Client: My target is a DUF2240 family protein from Thermoplasmata: MIEDAKRVIAFVFERLGKRGVSAEDFYLTISMDLRWCSVDKAKRFLRYALDKKLLTSIEGKLFPNFPLDDIEIPFGFRPKVFDEIEVEEDIKDRLVHWIAESTGKSLEEIWREIEKISADKLLNLEVASLLYANQLGLDVSGFVDEVRGYLEGGGTRE

The starting binder is this nanobody: QVQLQESGGGLVQAGGSLRLSCAASGSISSSNMMGWYRQAPGKQRELVAAISSRGYTDYANSVKGRFTISRDNAANTVYLQMNSLKPEDTAVYYCNVFDVTESGIAYEYWGQGTQVTVSS

Where do they meet?

Consultant: On a mostly helical surface. With sequential numbering rather than an antibody scheme, binder CDR2 meets the target's acidic Glu24 and Asp25. Binder Met33 and Phe98 lie against target Tyr27, and framework residues reach target Asp40 and Asp93. CDR3 spans the target's basic Lys43 and Arg47, its Leu107 and Trp111, and a strand at its Ser57. All structures and outcomes here are computed predictions, with no affinity measured.

Client: What does the first step, S53D/S103T, do?

Consultant: It is predicted to be harmful, so the starting design remains the baseline, our best so far. In CDR2, Ser53 hydrogen-bonds to target Glu24, whereas Asp53 puts a negative charge beside it. Repulsion is the likely cause, since binder position 103 only grazes the target either way.

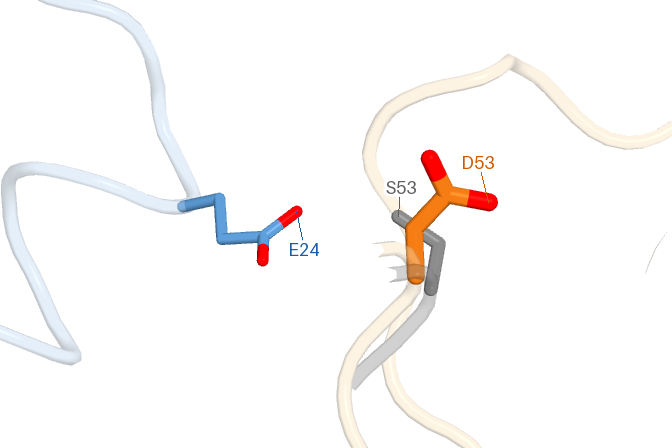
S53D is shown by target Glu24, with the old side chain gray, the new one orange and the target blue. Throughout, dashed lines are the polar contacts of just the one model drawn; some don't hold up in repeat predictions, and the text doesn't count them.

Client: And M33V/E108D?

Consultant: The modelled interface deteriorates sharply. Met33 in CDR1 normally touches target Tyr27 and Val39, while Glu108 in CDR3 forms salt bridges with target Lys43, Arg44 and Arg47. Both replacements are shorter and might lose reach, but the variant cannot be placed reliably enough to tell.

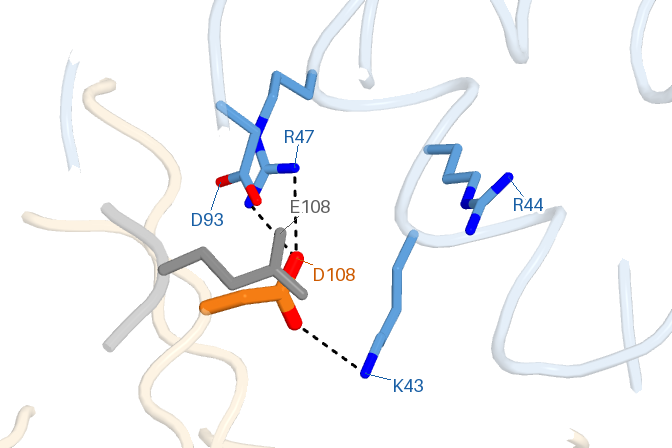
E108D is shown with target Lys43, Arg44, Arg47 and Asp93.

Client: What about S31T/S103D/I105R/E108D?

Consultant: This is predicted to be helpful and becomes the baseline. In CDR3, Ile105 has no steady partner, but Arg105 forms a salt bridge with target Glu115. Binder Asp108 keeps the bridges to target Lys43 and Arg47, loses the one to Arg44, and no longer crowds the target's acidic Asp40. Binder Thr31 gives up a hydrogen bond to target Glu24, and binder Asp103 stays peripheral. The new charge pair may contribute, though no mutation is isolated. Since aspartate is tolerated at 108 here, Val33 looks the likelier problem in the previous step.

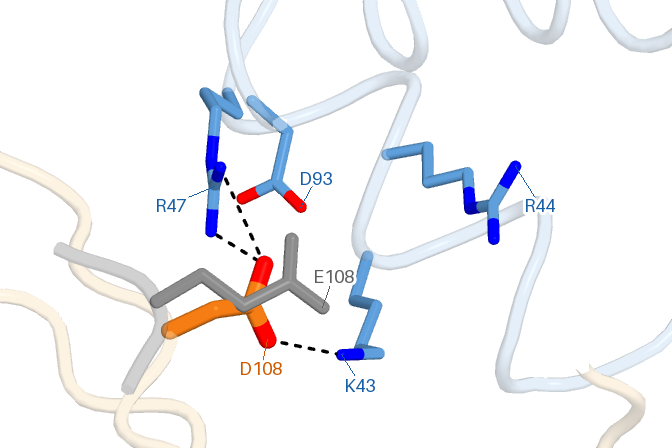
E108D appears beside target Lys43, Arg44, Arg47 and Asp93.

Client: How does N32K/S53D/T57V/V100A fare?

Consultant: The modelled interface deteriorates. Binder Asp53 again trades hydrogen bonding with target Glu24 for like charges, and the smaller Ala100 in CDR3 loosens its contact with target Ala23. Either could matter, while binder positions 32 and 57 make little contact before or after.

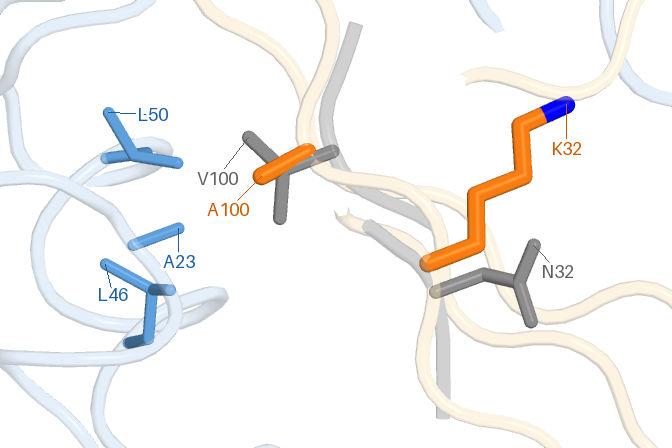
V100A and N32K are shown with target Ala23, Leu46 and Leu50.

Client: And N96L/R105N/D108L/Y109Q?

Consultant: It is predicted to be very harmful, leaving no dependable binding geometry. These CDR3 mutations remove the groups that hydrogen-bond to target Lys43 and Glu108, along with the charges paired with target Lys43, Arg47 and Glu115. Losing so much polar complementarity is a plausible cause.

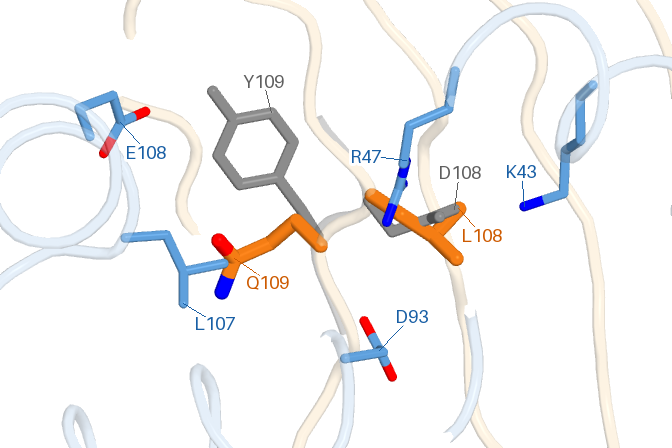
D108L and Y109Q are laid onto the earlier pose, with target Lys43, Arg47, Asp93, Leu107 and Glu108.

Client: What does F98I do alone?

Consultant: The modelled interface deteriorates severely. Phe98 in CDR3 rests against target Tyr27, Lys43 and Leu46, and with isoleucine the binder's placement becomes uncertain. Both residues are hydrophobic, so the ring's flat shape and reach probably matter.

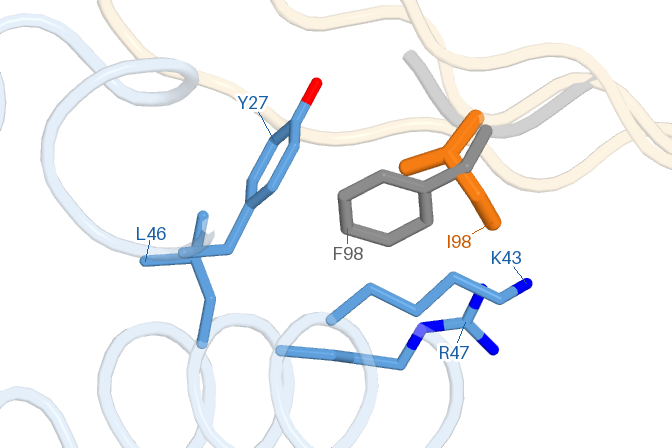
F98I is laid onto the earlier pose, with target Tyr27, Lys43, Leu46 and Arg47.

Client: How about D58E/F98W/T101V/D103L?

Consultant: This is predicted to be strongly harmful, and its contacts cannot be trusted. Tryptophan may be too large for binder Phe98's space, or lengthening Asp58 in CDR2 may upset its hydrogen bond to the backbone of target Val39. Binder positions 101 and 103 only skim target Ser57 in the baseline.

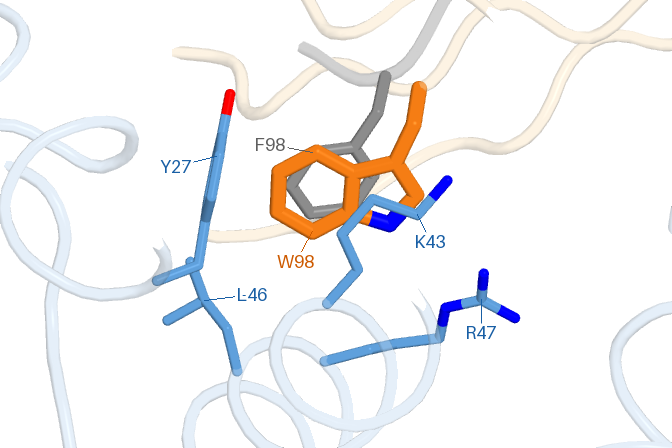
F98W is shown with target Tyr27, Lys43, Leu46 and Arg47.

Client: And M33L?

Consultant: The modelled interface improves, and Leu33 joins the baseline. It keeps methionine's contacts with target Tyr27 and Val39 and adds target Lys43, whose long hydrocarbon stem offers a packing surface. Leucine branches farther from the backbone than valine, which may let it fill this space better.

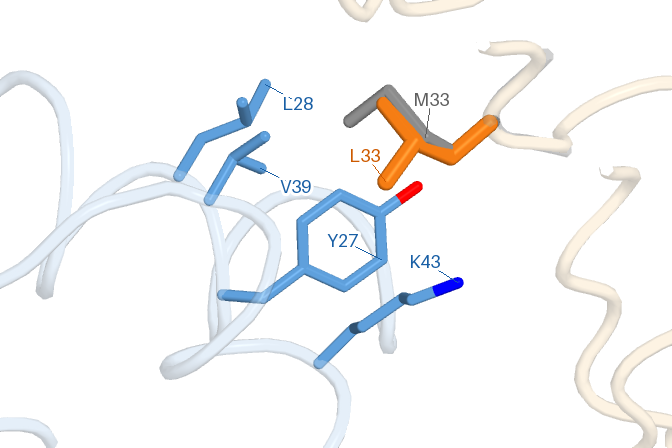
M33L is shown with target Tyr27, Leu28, Val39 and Lys43.

Client: What happens with D58L/A106L?

Consultant: The pair is predicted to be very harmful. In CDR3, Leu106 extends alanine's contact with target Arg47 to Leu46 and Leu50. Binder Leu58 touches target Met32 and Val39 but cannot keep the hydrogen bond to the latter's backbone. Binder Leu33, Tyr37 and Leu47 also lose contacts, suggesting that the added bulk unsettles the central fit.

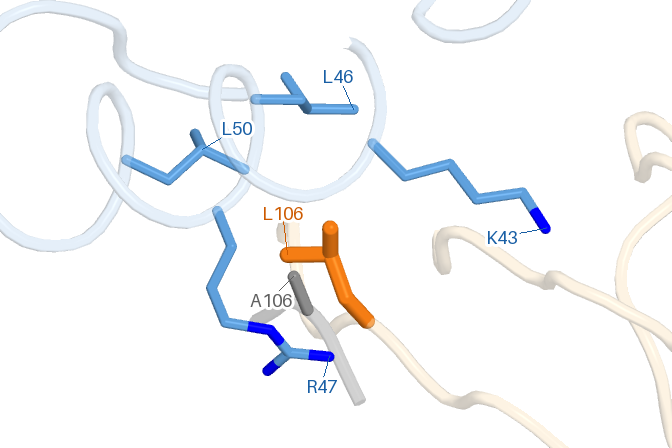
A106L is shown with target Lys43, Leu46, Arg47 and Leu50.

Client: And E102S/R105A/Y107I/D108L?

Consultant: The modelled interface deteriorates greatly, with no reliable arrangement emerging. CDR3 loses the salt-bridging charges at 105 and 108, the ring that covers target Leu107, Glu108 and Trp111, and the glutamate beside target Gly60. Their shares of the damage cannot be separated.

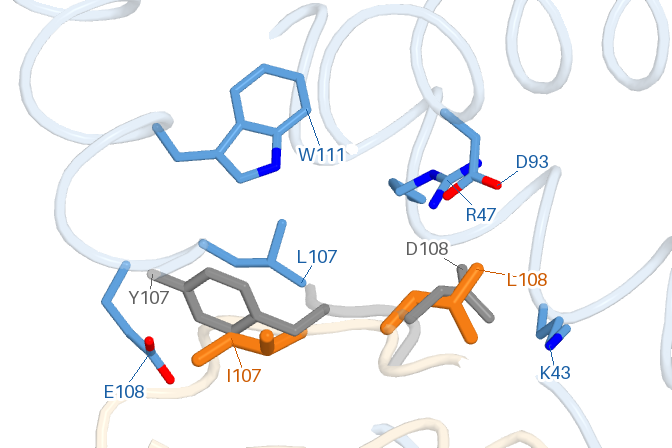
D108L and Y107I are laid onto the earlier pose, with target Lys43, Arg47, Asp93, Leu107, Glu108 and Trp111.

Client: What about S53T?

Consultant: It is predicted to be harmless but no better, so the baseline keeps serine. Either residue makes a backbone hydrogen bond to target Glu24, which suggests that a small, neutral side chain is enough here.

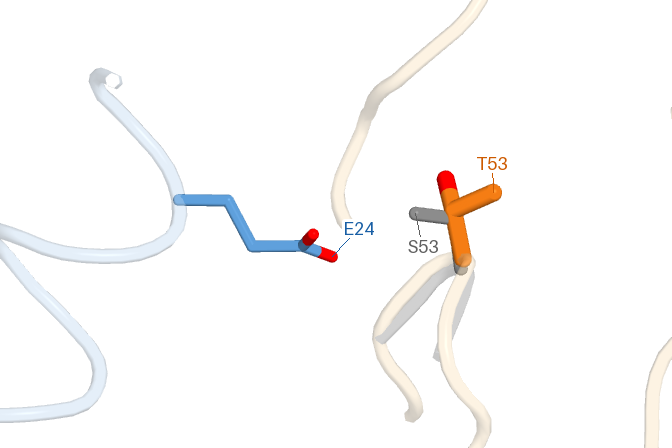
S53T is shown beside target Glu24.

Client: How does N32T/D58N/F98M/Y107A do?

Consultant: It is predicted to be severely harmful, and the binder's position is unresolved. Binder position 32 is marginal, but 58 loses its charge, while 98 and 107 lose the rings facing target Tyr27 and Trp111 respectively. Lost aromatic packing is a reasonable suspect, given F98I.

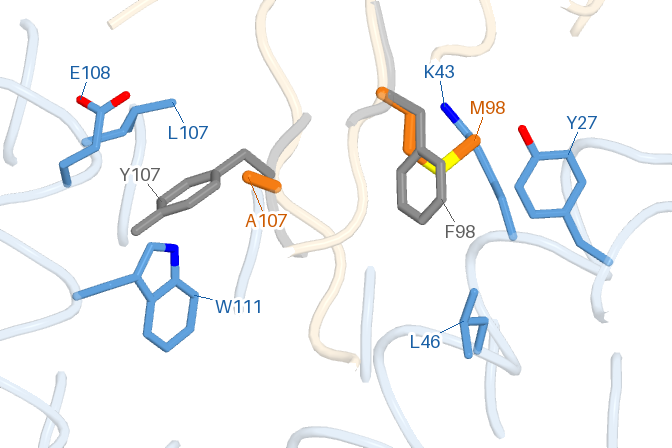
F98M and Y107A are laid onto the earlier pose, with target Tyr27, Lys43, Leu46, Leu107, Glu108 and Trp111.

Client: And D108W by itself?

Consultant: The modelled interface deteriorates drastically, leaving no credible placement. A bulky neutral ring replaces the carboxylate that bridges target Lys43 and Arg47. The cause could be lost charge, crowding or both.

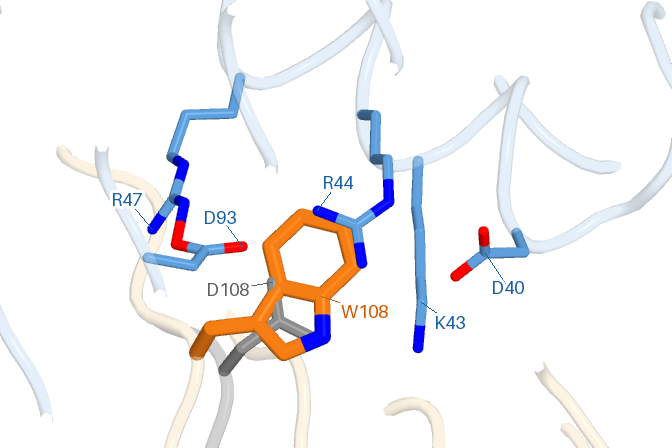
D108W is shown with target Asp40, Lys43, Arg44, Arg47 and Asp93.

Client: How does T31Y/S53P/Y56F/D58Y fare?

Consultant: It is predicted to be harmful. Binder Tyr31 reaches target Gly60, and binder Phe56 still touches target Leu28. But binder Pro53 loses the hydrogen bond to target Glu24, and binder Tyr58 loses the one to the backbone of target Val39. Packing seems a poor substitute for those bonds.

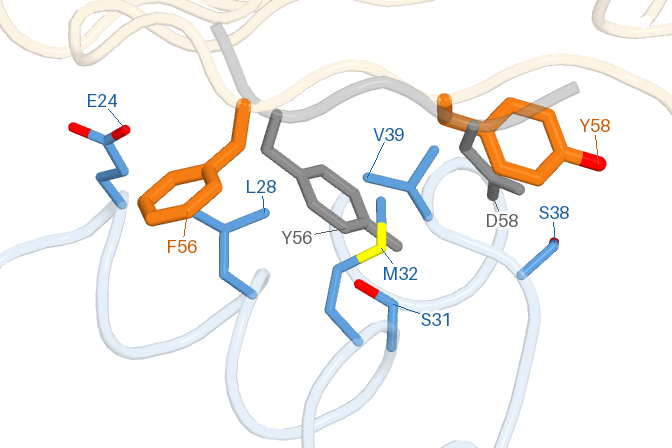
D58Y and Y56F are shown with target Glu24, Leu28, Ser31, Met32, Ser38 and Val39.

Client: What does R54H/Y56M/N96W/G104M give?

Consultant: This step is predicted to be very harmful. In CDR2, His54 offers a hydrogen bond to target Glu24 in place of arginine's salt bridges to Glu24 and Asp25, and position 56 shifts from target Leu28 to Met32. Binder Trp96 leans on target Lys43, which loses its hydrogen bonds from binder Asn96 and Tyr37. Binder Gly104 only brushes target Leu50 and Ser57, whereas methionine lies against both and against target Gly60, Lys61 and Leu62. That gain is apparently too little to offset the polar losses, though the accompanying mutations hide its own effect.

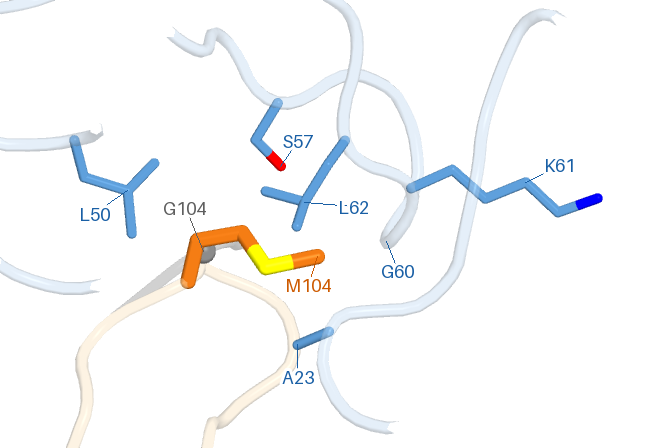
G104M is shown with target Ala23, Leu50, Ser57, Gly60, Lys61 and Leu62.

Client: And L33F/F98Y?

Consultant: The modelled interface deteriorates badly, and the new contacts are uncertain. Binder Leu33 and Phe98 share target Tyr27 and Lys43, so enlarging both may overfill one space. Tyrosine's hydroxyl could also be poorly accommodated.

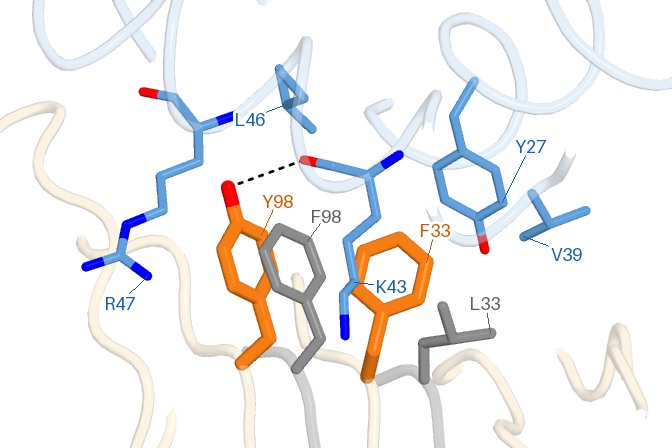
F98Y and L33F are shown with target Tyr27, Val39, Lys43, Leu46 and Arg47.

Client: What about D103P/G104F?

Consultant: The modelled interface improves, making this the baseline. Before the change, these CDR3 positions only skim the target. Now Pro103 makes backbone hydrogen bonds with target Thr56 and Ser57, while Phe104 lies against target Lys53, Leu55 and Thr56. Binder Val100 gains target Leu50, although binder Glu102 releases target Ser57 and Gly60. Proline may stiffen the loop while the ring adds packing, but neither is tested alone.

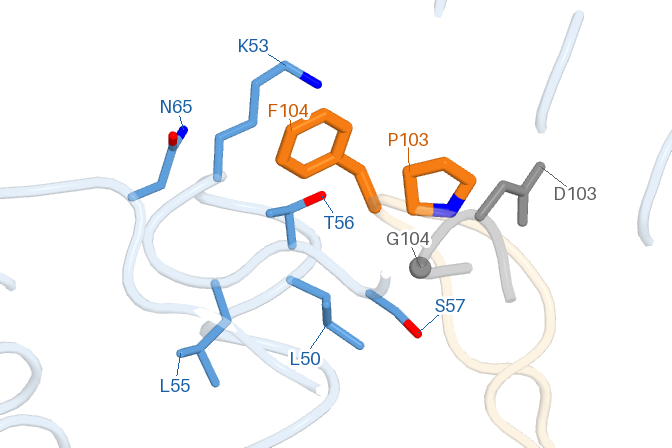
G104F and D103P are shown with the old binder laid onto the new pose, beside target Leu50, Lys53, Leu55, Thr56, Ser57 and Asn65.

Client: Which design is best overall?

Consultant: The one carrying S31T/M33L/S103P/G104F/I105R/E108D, whose interface is confidently predicted and far better than the starting one: QVQLQESGGGLVQAGGSLRLSCAASGSISSTNLMGWYRQAPGKQRELVAAISSRGYTDYANSVKGRFTISRDNAANTVYLQMNSLKPEDTAVYYCNVFDVTEPFRAYDYWGQGTQVTVSS

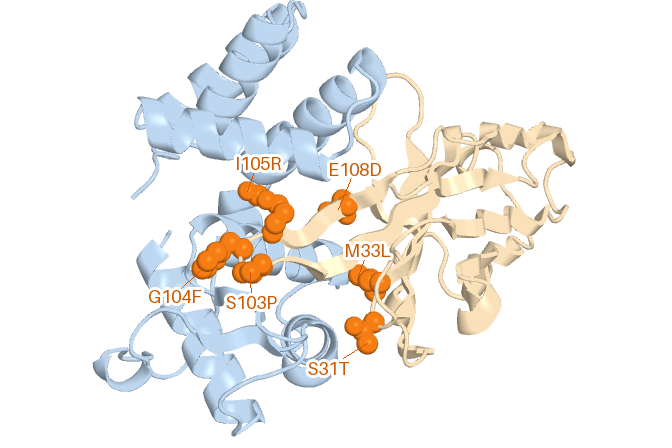
The final complex shows the target in pale blue, the binder in pale orange and the changed side chains as orange spheres.

Client: So what does this target want from a binder?

Consultant: The predictions favor a closely fitted center, with binder Leu33 and Phe98 against target Tyr27 and Lys43. They favor matched charges around it: binder Asp108 facing target Lys43 and Arg47, binder Arg105 facing target Asp51 and Glu115, and binder Arg54 facing target Glu24 and Asp25. They also support keeping the binder's hydrogen-bonding Asp58 and Asn96 and aromatic Tyr107, with Pro103 and Phe104 together along the target strand. They argue against an acid at binder position 53, replacing the ring at 98, a hydrophobic residue at 108, and adding bulk at the expense of established polar contacts.